# Designing a minibinder against an Emcibacter acetyltransferase

The binder covered a surface of ribosomal-protein-alanine N-acetyltransferase from Emcibacter that ran from a partly hydrophobic helix, across strands bearing several glutamates, to a tyrosine-containing loop. The structures and binding effects described here were all predicted, and none was measured.

Target sequence: MTGKDLSFHVCGVETASLLAELHGLGFEHTPERAWSIEEFNTLLAMPGVFGLVAMLGDDPAGFLLVRQVVDEAEILTITVRPDYRRQGLAGRLLGQLKAMLRDGGKTEKLFLEVREDNKAARALYTRQGFEKIGLRENYYSGQNGGALDAILMACTLS

Starting binder, 77 residues: RILRDPFGLFYYDEDKEELYLADGSVYYFPDAIADLVMRKLFRLSVQNPDLSREELLERAKKYIEEIADRFGFERVE

Structure prediction before any mutation:
Amino acid sequence: MTGKDLSFHVCGVETASLLAELHGLGFEHTPERAWSIEEFNTLLAMPGVFGLVAMLGDDPAGFLLVRQVVDEAEILTITVRPDYRRQGLAGRLLGQLKAMLRDGGKTEKLFLEVREDNKAARALYTRQGFEKIGLRENYYSGQNGGALDAILMACTLS
Amino acid sequence: RILRDPFGLFYYDEDKEELYLADGSVYYFPDAIADLVMRKLFRLSVQNPDLSREELLERAKKYIEEIADRFGFERVE
């Protein structure tokens, strides 16, 4: 228990610098490349894109970026700062997003992709009501050497 | 690094930030936007298993062109 108040804040392009910093911290030790401030600026300018930041007191602890279009939404990225992991914050972010999308009344399905080897995240998403609907095989032909497979998961909101 | 879709519709060259379509078209795309495109196209294929490869390429091209036009990403070739 952190003892700090947890709050959630919807955010847009004004937070691109903050989101890029959080993304960099969250992906520091992964094979995935952290996104730049400019990439966040472009993503946040797309129709239907918004961020959701989890704050512990005055500390931004994690975020997700989501795009809602017509009757579908997709989590583009989600991360929690290393210092705040294993406190259920990713689950709290997902729960808050699902509540907001249900209250909006438009969204029927929520999608995400997760690396096949990320067993902790897959377990979390299953507990959050996501089901596997596909496997995307990514084979690299460059110097990286490893295949990065992704599982497409969906959660029904209606 | 070169990222490929499973249907041979396109590939992405991370070093050049260029997205190559099967019809020879090439577009400049930042990594995060190209990732969004690849995820969208994969999702379309899962949701529409009866679409032919040509139909998927047509949808992919349409989607890529919409994004490129909206954000001023230039066609390279």
């Amino acid at each position: 228990m952190t003892g700090k108040d947890l709050s959630f804040h919807v955010c847009g392009v004004e937070t691109a610098s903050l989101l890029a910093e959080l993304h960099g911290l969250g992906f520091e030790h992964t094979p995935e490349r952290a996104w730049s401030i400019e990439e966040f600026n472009t993503l946040l300018a797309m129709p239907g894109v918004f961020g959701l930041v989890a704050m512990l007191g005055d500390d931004p602890a994690g975020f997700l970026l989501v795009r809602q279009v017509v009757d579908e939404a997709e989590i583009l990225t989600i991360t929690v700062r290393p210092d705040y992991r294993r406190q259920g914050l990713a689950g709290r972010l997902l729960g808050q997003l699902k509540a907001m999308l249900r209250d909006g009344g438009k969204t029927e399905k929520l999608f995400l992709e997760v690396r096949e080897d990320n067993k902790a995240a897959r377990a979390l998403y299953t507990r959050q009501g996501f089901e596997k609907i596909g496997l995307r095989e990514n084979y690299y032909s460059g110097q990286n050497g490893g295949a990065l497979d992704a599982i497409l998961m969906a959660c029904t909101l209606s | 690094r070169i990222l490929r879709d499973p249907f041979g519709l396109f590939y992405y060259d991370e070093d050049k930030e260029e997205l190559y379509l099967a019809d020879g078209s090439v577009y400049y795309f930042p990594d995060a936007i190209a990732d969004l495109v690849m995820r969208k196209l994969f999702r379309l294929s899962v949701q529409n298993p009866d679409l032919s490869r040509e139909e998927l390429l047509e949808r992919a091209k349409k989607y890529i062109e919409e994004i490129a036009d909206r954000f001023g990403f230039e066609r390279v070739e």

Every mutation was in the binder. Each variant was built on and compared with the parent sequence, meaning the best design up to that point.

## The first helix and its neighbors

D31Y replaced an aspartate that formed a salt bridge with target Arg33 and a backbone hydrogen bond to target Glu39. By the model, this variant was much more likely to bind, and it became the parent sequence. Tyr31 kept the hydrogen bond and lay against target Arg33 and Trp35, suggesting that aromatic packing was worth more here than the charge pair.

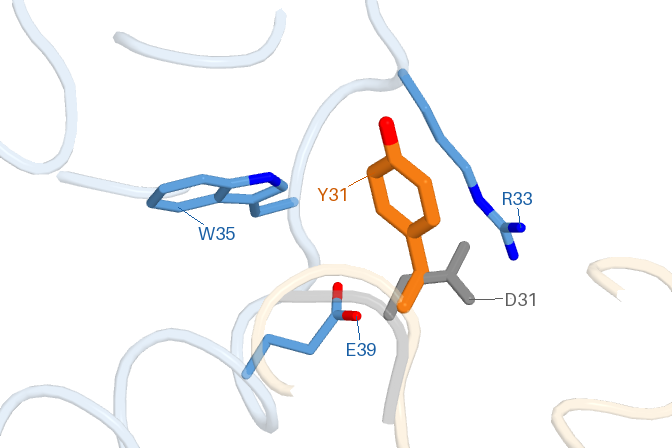
D31Y beside target Arg33, Trp35 and Glu39, with the old side chain gray, the new one orange and target residues blue. The close-ups each come from a single predicted structure, whose polar contacts are dashed; the discussion ignores those that don't recur across predictions.

Next came I33L, R39F and R70Y. Ile33 had touched target Thr42 and Leu43, Arg39 had met target Glu113 and hydrogen-bonded to the Leu76 backbone, and Arg70 had rested on target Pro47. Binding became far less likely in the model. Leu33 and Tyr70 preserved their positions' contacts, but Phe39 lost the hydrogen bond and sat against target Glu74 and Glu113, probably poor company for a nonpolar ring.

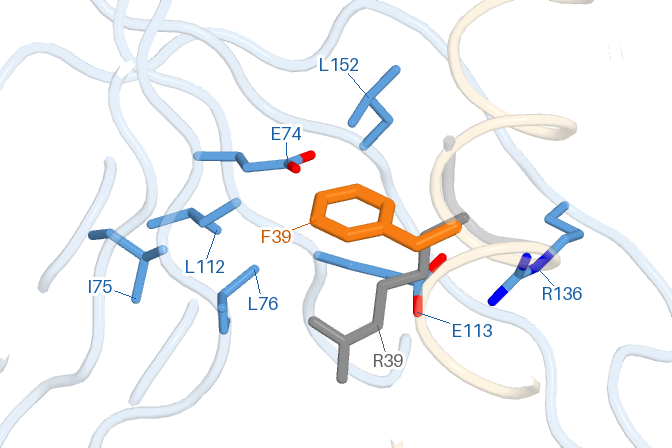
R39F among target Glu74, Leu76, Glu113 and Leu152.

R1K and Y31K changed an arginine that grazed target Pro31 and Ser141, and the tyrosine on target Arg33 and Trp35. The model rated the pair much less likely to bind. Lys1 found no steady partner, Lys31 lost Trp35, and binder Glu17 lost its salt bridge to Arg33. A positive charge replacing the ring beside that arginine may explain the drop.

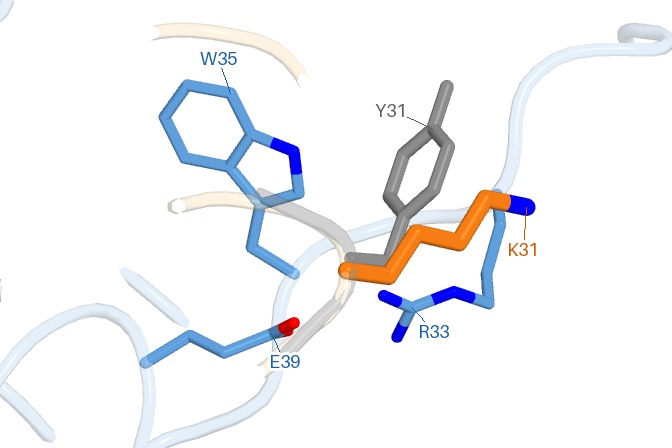
Y31K near target Arg33, Trp35 and Glu39.

Another variant combined R1M, I2F and Y31R. Arg1 had made only glancing contact and Ile2 nothing steady, whereas Tyr31 had packed on target Arg33 and Trp35. It was far less likely to bind, by the model, and no reliable pose emerged. Swapping the ring for a positive charge was again a suspect, though not an isolated one.

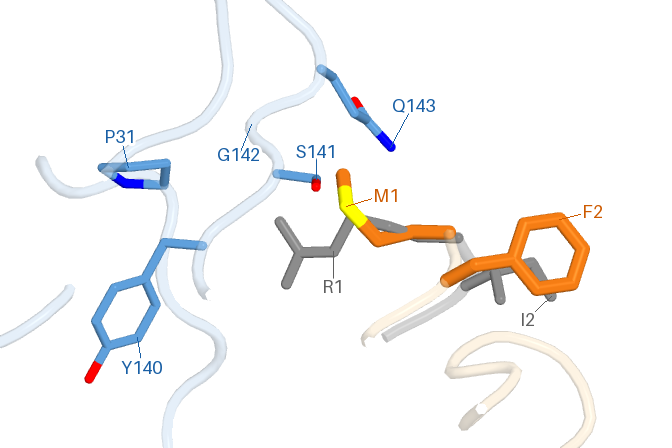
R1M and I2F near target Pro31, Tyr140 and Ser141.

I2W, R4K and A32T altered the uninvolved Ile2, an arginine brushing target Glu137 and Tyr139, and an alanine tucked against target Trp35 and Glu39. The predicted likelihood of binding fell sharply. The binder could not be placed with confidence, perhaps because branched threonine needed more room than alanine.

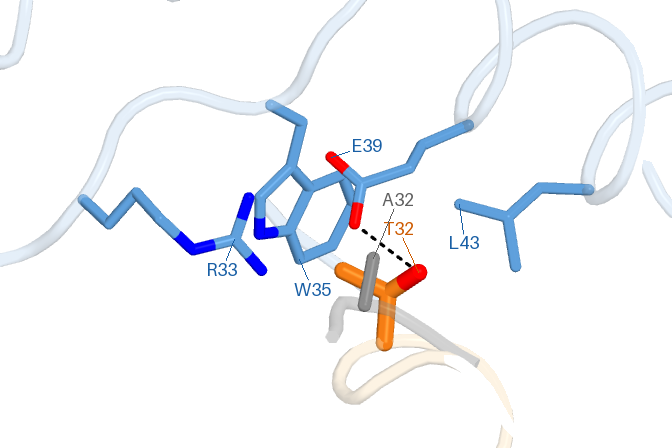
A32T beside target Trp35, Glu39 and Leu43.

A32R, R39N and F42E replaced that alanine, the arginine bonded to target Leu76, and a phenylalanine lying across target Gly134 to Arg136 and Leu152. The model judged this variant much less likely to bind and gave it no dependable pose. Crowding at 32, lost reach at 39 or lost hydrophobic packing at 42 could each have contributed.

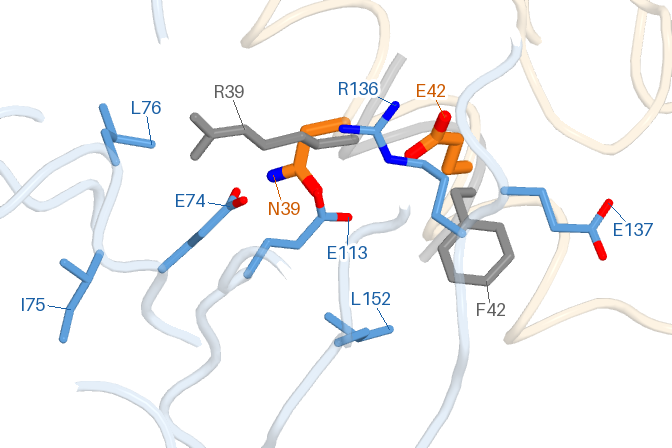
R39N and F42E, with the variant laid onto the earlier design's pose, near target Glu74, Leu76, Arg136 and Leu152.

## The N-terminal segment and outer loops

R1M returned with P6R, changing the lightly engaged Arg1 and a proline resting on target Arg136. By the model, binding was about as likely as before, and the parent sequence stayed. Met1 settled on target Tyr140 while Arg6 only skimmed target Leu135 and Glu137, so a small gain may have offset a small loss.

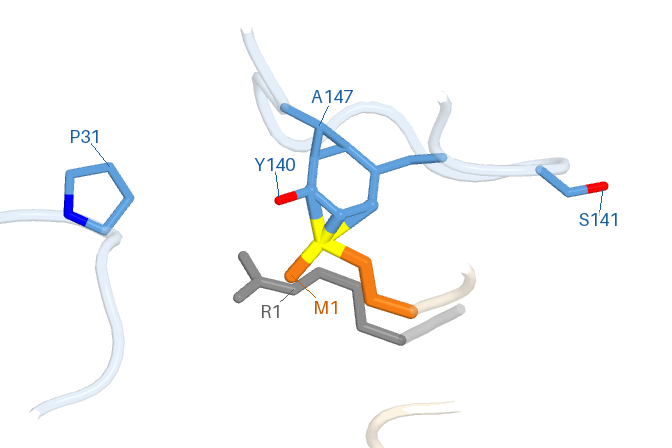
R1M near target Pro31, Tyr140 and Ser141.

L3V, E14Y and R43N were tested together. Leu3 and Glu14 had just reached target Tyr140 and Arg33, respectively, while Arg43 had formed salt bridges with target Glu72 and Glu74. The variant came out far less likely to bind in the model, with no trustworthy pose. Losing both salt bridges to a short, neutral asparagine seemed the likeliest cause.

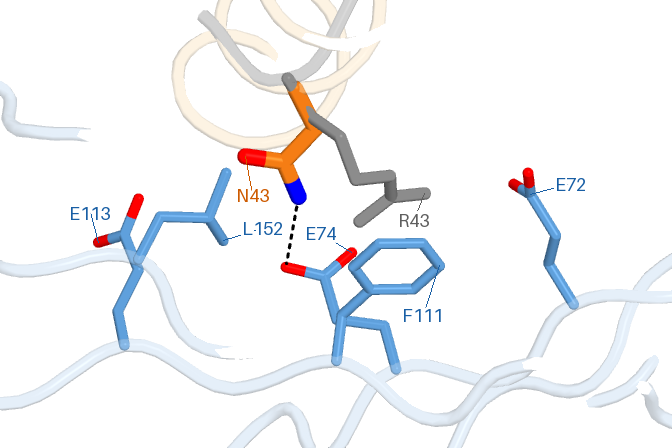
R43N near target Glu72, Glu74 and Phe111.

## The central helix and flanking contacts

Of the residues changed by S25R, L36F and L44K, only Leu36 had steady contacts, with target Leu43 and Leu76. The model found this variant more likely to bind, and all three mutations entered the parent sequence. Phe36 additionally reached target Met46 and Arg67, Lys44 formed a salt bridge with target Glu72, and Arg25 had no steady partner. Fuller packing and charge pairing may both have helped.

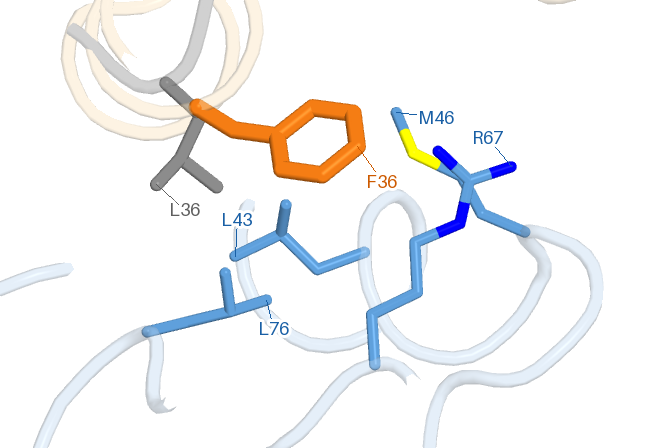
L36F among target Leu43, Met46, Arg67 and Leu76.

E17K, A32Q and K40R changed the glutamate paired with target Arg33, the alanine against target Trp35 and Glu39, and a lysine near target Arg67. Binding was predicted to be much less likely, and the pose was uncertain. Charge reversal at 17 and extra bulk at 32 were both plausible causes.

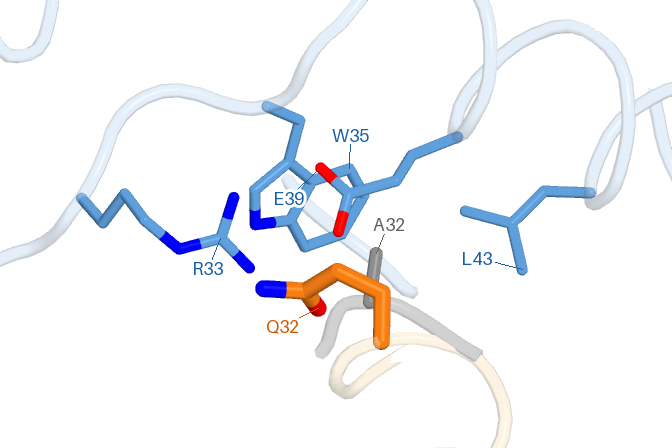
A32Q beside target Trp35, Glu39 and Leu43.

P6R, E14A and R39Q came next. Pro6 had touched target Arg136, and Glu14 had made a backbone hydrogen bond to target Arg33. Arg39 had paired with target Glu74 and bonded to the target backbone at Ile75 and Leu76. By the model, the variant was less likely to bind. Positions 6 and 14 disengaged, and Gln39 retained only target Glu113, suggesting that arginine's length and charge mattered.

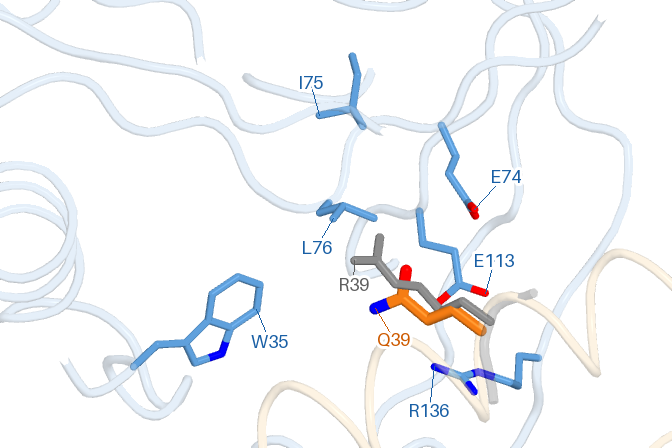
R39Q near target Glu74, Ile75, Leu76 and Glu113.

E17Q and R70Y replaced the glutamate bridging to target Arg33 and an arginine that touched target Pro47 and bonded to the Ala45 backbone. The modelled likelihood of binding was essentially unchanged, so neither was kept. Gln17 lost the salt bridge and Tyr70 made only faint contact, implying that these edge interactions were dispensable.

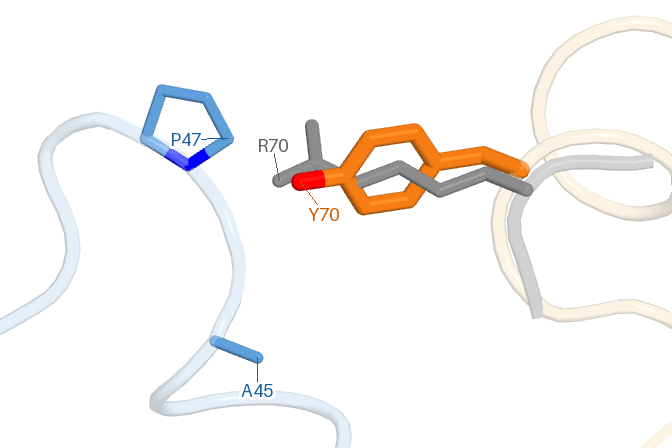
R70Y beside target Ala45 and Pro47.

I33Y and R43Y put tyrosines in place of the isoleucine on target Thr42 and Leu43 and the arginine bridging target Glu72 and Glu74. The model made this variant far less likely to bind and could not settle on a pose. Tyr43 could not supply the lost charge, and Tyr33 may have been too bulky.

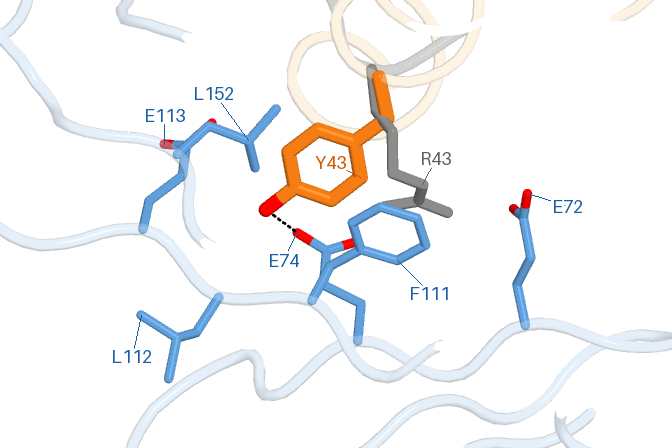
R43Y near target Glu72, Glu74, Phe111 and Leu152.

F42S alone removed the ring covering target Leu135, Arg136 and Leu152. That left the binder much less likely to bind, by the model. Ser42 reached only Arg136, so the loss of packing on the two leucines was the probable reason.

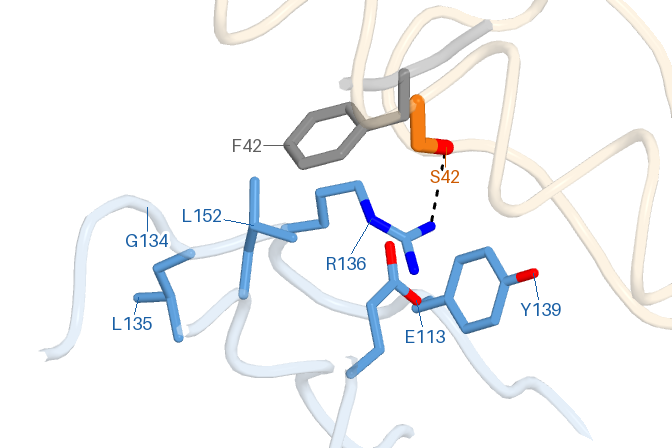
F42S near target Leu135, Arg136 and Leu152.

## Around the target's Arg67 and Glu72

Y28K and K40Y changed a tyrosine without steady target contact and the lysine close to target Arg67. The model rated the result more likely to bind, and it became the parent sequence. Lys28 stayed uninvolved, Tyr40 only grazed Arg67, and binder Val46 gained contact with target Ile133. Relief of charge repulsion may have helped, though neither mutation was tested alone.

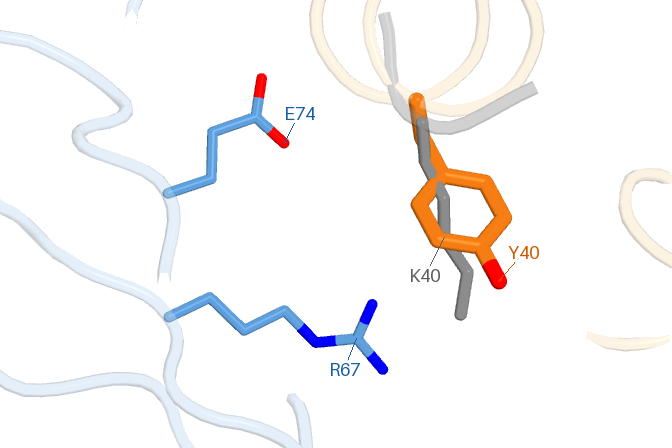
K40Y near target Arg67 and Glu74.

K44R, Y63L and F73A altered the lysine paired with target Glu72, a tyrosine hydrogen-bonded to target Arg67, and a phenylalanine brushing target Thr42. Binding became far less likely, according to the model. Arg44 kept the salt bridge, but Leu63 and Ala73 lost their contacts. Removing two aromatics might also have loosened the binder's own packing, which the interface contacts could not show.

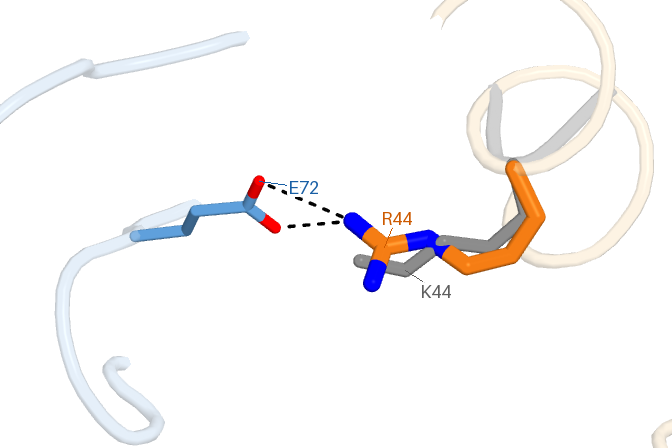
K44R beside target Glu72.

## What the target wants from a binder

The best design carried S25R, Y28K, D31Y, L36F, K40Y and L44K. By the model, it was much more likely to bind than the starting design, and its interface was confidently predicted.

Final binder: RILRDPFGLFYYDEDKEELYLADGRVYKFPYAIADFVMRYLFRKSVQNPDLSREELLERAKKYIEEIADRFGFERVE

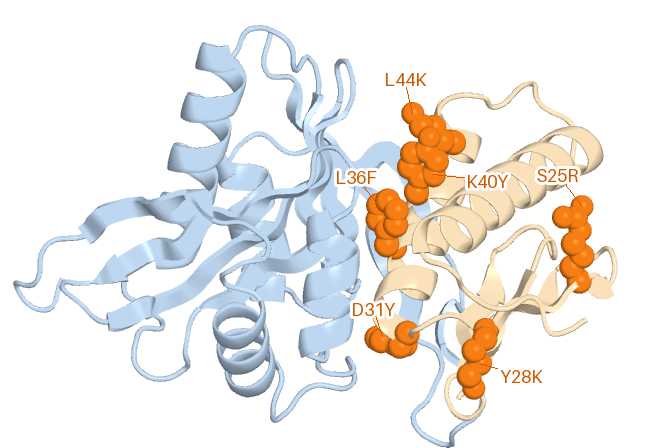
The whole final complex, with the target pale blue, the binder pale orange and side chains that differ from the start as orange spheres.

The predictions favored a first helix that matched aromatic rings to packing surfaces and positive charges to glutamates. The clearest evidence, from single mutations, supported binder Tyr31 against target Arg33 and Trp35, and binder Phe42 over target Leu135 and Leu152.

Combined mutations pointed less directly to a small alanine at binder position 32 and a phenylalanine at 36, filling the patch around target Leu43, Met46 and Leu76. They also favored binder Arg39, Arg43 and Lys44 facing the acidic stretch around target Glu72 and Glu74, and a neutral tyrosine at 40 beside target Arg67.

The predictions argued against shrinking Phe42. More tentatively, they disfavored a positive charge at 31, bulk at 32, neutralizing Arg39 or Arg43, and removing Tyr63 and Phe73 together. Binder positions 1, 6, 17 and 70 appeared more forgiving, at least for the pairs of mutations that left predicted binding unchanged.